# Substitutions in a minibinder against an Aspergillus BTB domain-containing protein

Target, a BTB domain-containing protein (possibly one domain of it) from Aspergillus subgenus Circumdati: MEPTNDTNNDQVFLQISDRQFITSKSTLSQKSTFFEALFSTRWNNQRPDGCYFLDADPNLFEHILLYCRRGIFPLFYDRACGHNYSLYLQLLQEARYFGIDGLREWLEEEKYLQAVKIEYSVKVMKVPEYLMCYTRLANTELEYFPH

Starting binder, 94 residues: GSKLTIENGNVTLEIEEKDGEIDATLIVGNKRKTAHFKEEDFLDGMMDLLPEFKDDPDVQKVQVAVQVVNQAREDKLKPEASTKDGIIIIRLSN

The site combines a target strand, V116 to Y120, with loop residues including G71, I72, F73, L75 and Y77. Binder strand 6 pairs with the target strand through the backbones of I88, I90 and L92. On binder helix 2, Q63, Q67 and Q71 hydrogen-bond to the target loop's backbone, while V64 and V68 rest against target A115, V116 and I118. On helix 1, binder D44 and D48 form salt bridges with target R70.

All structures here are computed, so every effect on binding is a prediction, not a measurement. Each variant is made from, and compared with, the incumbent, the best design so far.

## Variant 1: L77->Y and I88->L

With L77->Y and I88->L together, the modelled interaction is about unchanged. The binder's new loop tyrosine still lies against target Y120 and adds a hydrogen bond to target R79. Binder L88 gains contact with target V116 but loses its backbone bond to A115. Gains and losses may cancel, and the starting design remains the incumbent.

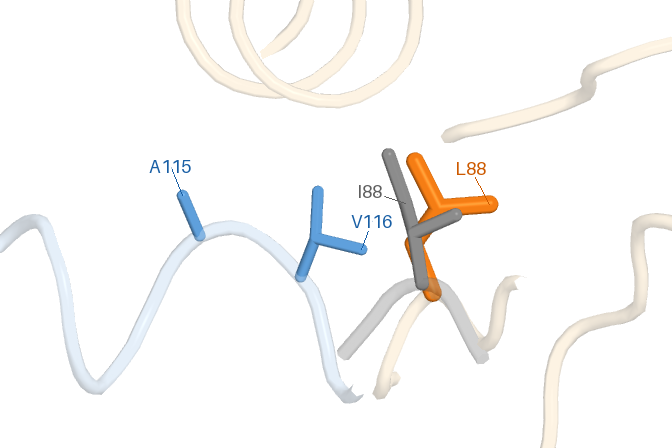
I88->L beside target A115 and V116, with the old side chain gray, the new one orange and target residues blue. In every panel, a dashed line is a polar contact in that particular model; some don't hold up in repeat predictions, and the text doesn't count them.

## Variant 2: I87->W and R91->N

Combining I87->W and R91->N weakens the modelled interaction. On strand 6, the tryptophan spreads across target L113 to K117, where isoleucine met only V116. The asparagine trades a salt bridge with target E119 for a hydrogen bond to S121, and binder Q63 loses its bond to target F73. Losing the charge pair may outweigh the wider contact, but neither substitution is tested alone.

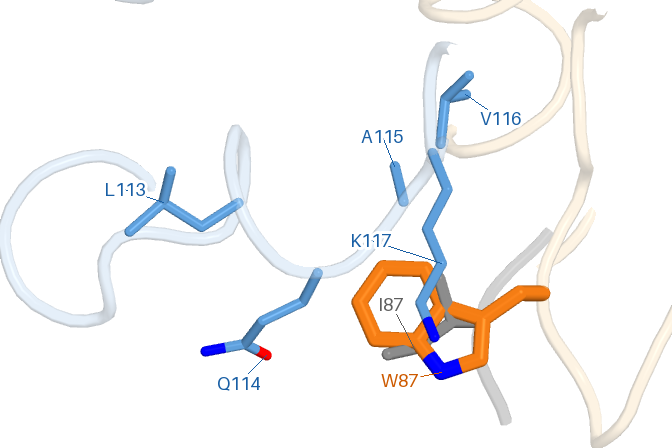
I87->W with target L113, Q114, A115, V116 and K117.

## Variant 3: A65->I

A65->I makes the modelled interaction much weaker. The original alanine, on helix 2, only grazes target V116, and the variant cannot be placed reliably on the target. A bulky, branched side chain may crowd this spot or disturb the binder's own packing.

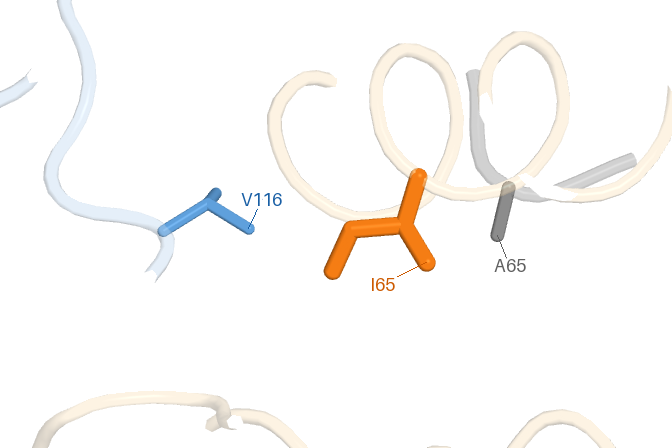
A65->I near target V116.

## Variant 4: Q67->F

The modelled interaction weakens sharply with Q67->F. The helix 2 glutamine hydrogen-bonds to the backbone of target F73 and leans on L75. No dependable complex emerges for the variant, but a phenyl ring cannot supply that bond and could leave a backbone group buried without a partner.

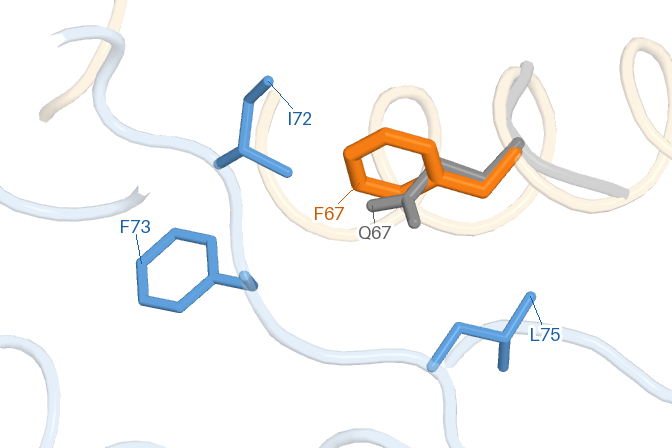
Q67->F, laid onto the earlier design's pose, with target I72, F73 and L75.

## Variant 5: I88->W

After I88->W, the modelled interaction is far weaker. Binder I88 pairs through its backbone with target A115 and K117, whereas the variant's binding position is uncertain. Since leucine is tolerated here in variant 1, the indole may simply be too large for the strands to meet.

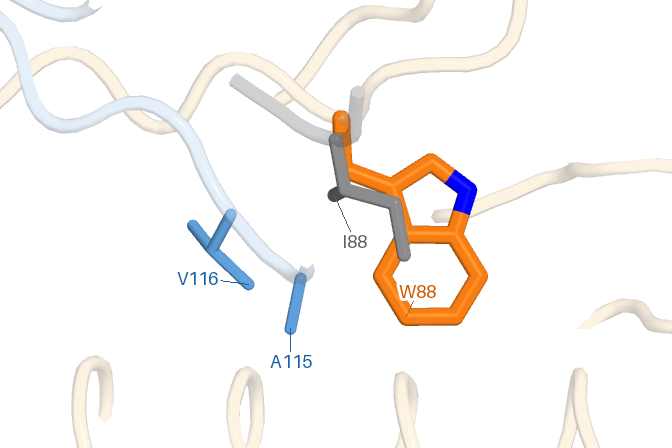
I88->W beside target A115 and V116.

## Variant 6: L77->V

L77->V gives a weaker modelled interaction. The binder's loop leucine sits against target Y120, while the shorter valine loses that contact and just brushes target R79. Binder I87 also leaves target V116, although N94 gains a hydrogen bond to target R79. Reach seems to matter, as both leucine and tyrosine get to Y120.

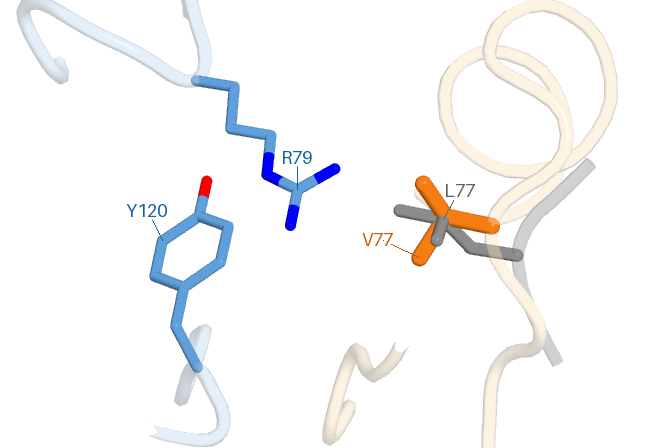
L77->V with target R79 and Y120.

## Variant 7: I90->L and N94->G

Pairing I90->L with N94->G leaves the modelled interaction much as it was. Leucine keeps isoleucine's contact with target V116 and its backbone bonds to K117 and E119. The binder's terminal residue hardly meets the target in either form. With so little altered, the tie is unsurprising, and the incumbent stays.

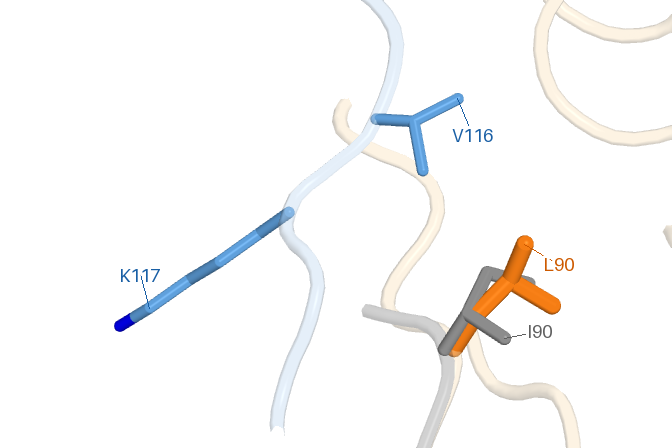
I90->L with target V116 and K117.

## Variant 8: V64->N and L77->V

V64->N with L77->V weakens the modelled interaction greatly. On helix 2, asparagine keeps valine's contact with target A115, loses V116 and bonds to the backbone of F73. Binder V77 again falls short of target Y120. Binder D44 also loses its hold on target R70, and binder Q63 its bond to target G71. L77->V costs less alone, so the further drop points to the asparagine, perhaps too polar for this greasy spot.

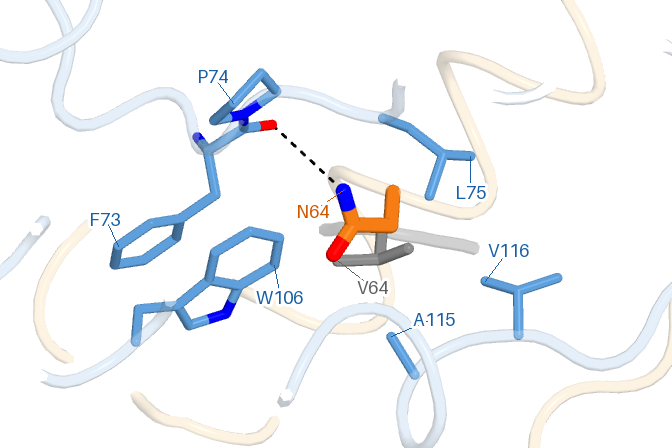
V64->N among target F73, P74, L75, W106, A115 and V116.

## Variant 9: V64->S

A much weaker modelled interaction follows V64->S. Valine's nonpolar contact with target A115 and V116 gives way to a complex too uncertain to interpret. As with asparagine, the likely cost is taking a polar group out of water and placing it among hydrophobic side chains.

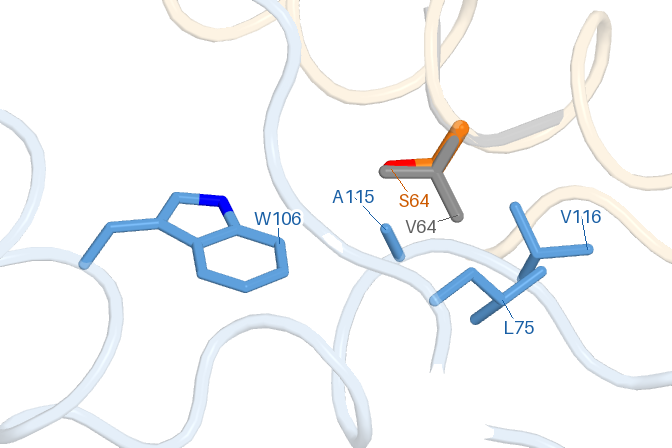
V64->S with target L75, W106, A115 and V116.

## Variant 10: V64->A

With V64->A, the modelled interaction gets stronger, and this variant becomes the incumbent. Where valine pressed on target A115 and V116, alanine lightly touches them, along with L75 and W106. Binder Q67, Q71 and L77 lose contacts with target L75, Y77 and Y120, respectively, so contacts do not explain the gain. Alanine favors helices and may fit a tight space more easily, without the polarity of serine or asparagine.

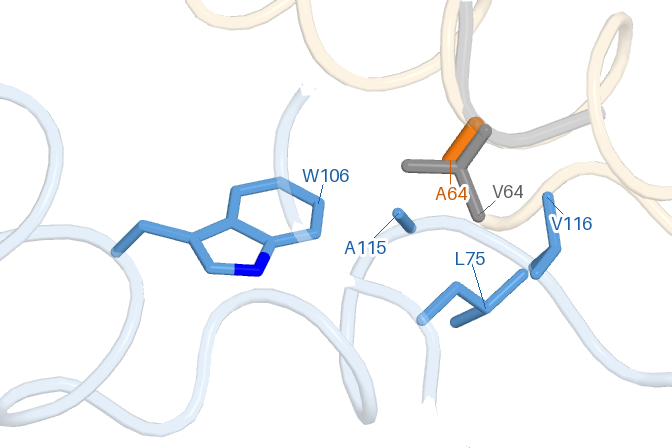
V64->A with target L75, W106, A115 and V116.

## Variant 11: K54->E

K54->E strengthens the modelled interaction and is carried forward. The binder's loop lysine has no lasting contact with the target, but glutamate forms a salt bridge with target K31. Reversing the charge plausibly turns repulsion into attraction. Binder Q67, L77 and L92 also regain contact with target L75, Y120 and I118, respectively.

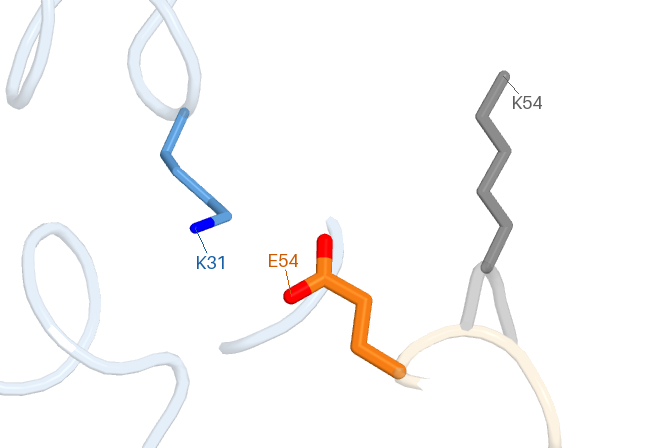
K54->E near target K31, with the old binder laid onto the new pose.

## Variant 12: L92->Y

Under L92->Y, the modelled interaction becomes far weaker. On strand 6, tyrosine keeps leucine's backbone bonds and its contacts with target I118 and Y120. It also reaches target R79, which gains a salt bridge with binder D75. However, binder L77 loses target Y120. The ring may crowd it out, though the contacts hardly account for so large a drop.

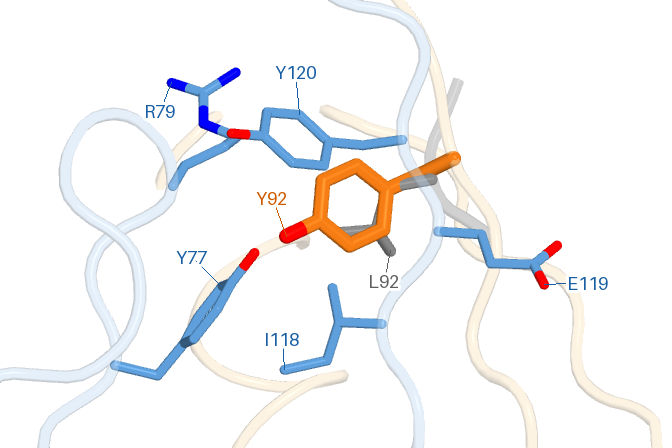
L92->Y with target Y77, R79, I118, E119 and Y120.

## Variant 13: P51->A and Q71->M

P51->A and Q71->M together yield a stronger modelled interaction, and both pass into the incumbent. Binder Q71 has no persistent target contact by this stage, whereas methionine lays its flexible, nonpolar chain against target Y77. Binder L92 loses target I118. Position 51 stays clear of the target, but replacing proline could steady helix 1. Either substitution, or both, may be responsible.

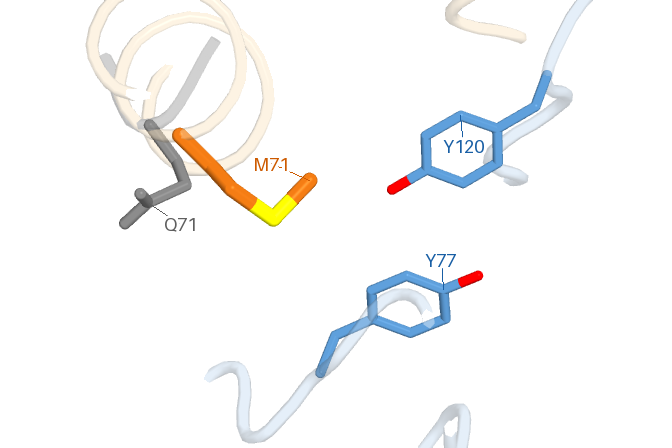
Q71->M with target Y77 and Y120.

## Variant 14: L92->I

The modelled interaction holds about level with L92->I, so the incumbent keeps leucine. Isoleucine preserves the backbone bonds to target E119 and S121 and the contact with Y120, while binder L77 picks up target V122. Unlike tyrosine, an aliphatic side chain of the same size appears to fit.

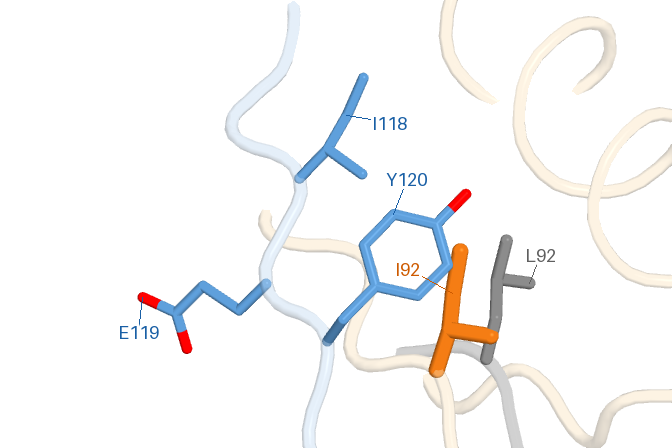
L92->I with target I118, E119 and Y120.

## Variant 15: M47->A and I87->L

M47->A plus I87->L makes no clear difference to the modelled interaction, and neither is kept. On helix 1, alanine retains methionine's contact with target I72 and also meets R70. Binder L87 adds target A115 and K117 to isoleucine's contacts with Q114 and V116. Binder M71 and L92 gain target I118, while binder Q63 loses its bond to target G71. Broader contact brings no evident net benefit.

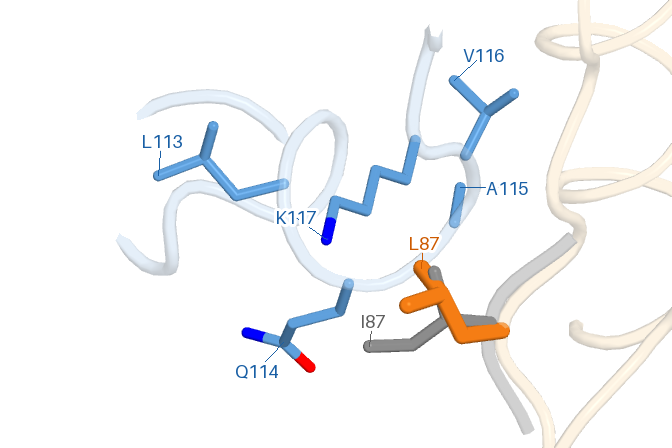
I87->L with target L113, Q114, A115, V116 and K117.

## The resulting design

The best design overall is variant 13, carrying P51->A, K54->E, V64->A and Q71->M. Its modelled interaction is much stronger than the starting design's, and its interface is predicted with confidence.

Final binder: GSKLTIENGNVTLEIEEKDGEIDATLIVGNKRKTAHFKEEDFLDGMMDLLAEFEDDPDVQKVQAAVQVVNMAREDKLKPEASTKDGIIIIRLSN

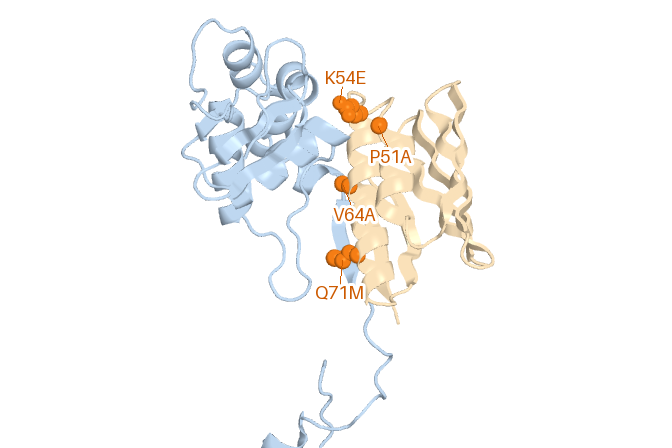
The final complex, with the target pale blue, the binder pale orange and side chains that differ from the start as orange spheres.

## What this target wants from a binder

The predictions favor a binder strand that pairs with target A115 to S121 through positions 88, 90 and 92. Medium aliphatic side chains suit these positions, while tryptophan at 88 and tyrosine at 92 are to be avoided. Binder position 77 needs enough length to reach target Y120, which valine lacks.

On helix 2, the models favor alanine at 64 over valine, and strongly disfavor serine or asparagine. They prefer alanine to isoleucine at 65, and glutamine to phenylalanine at 67, where it joins binder Q63 in bonding to the target loop's backbone. Methionine at 71, against target Y77, is favored in combination with alanine at 51.

Charges should complement the target: binder E54 opposite K31, binder D44 and D48 opposite R70, and binder R91 opposite E119. Of these, only E54 is tested by a single substitution. Throughout, suitable size and polarity are better guides to predicted binding than added contact alone.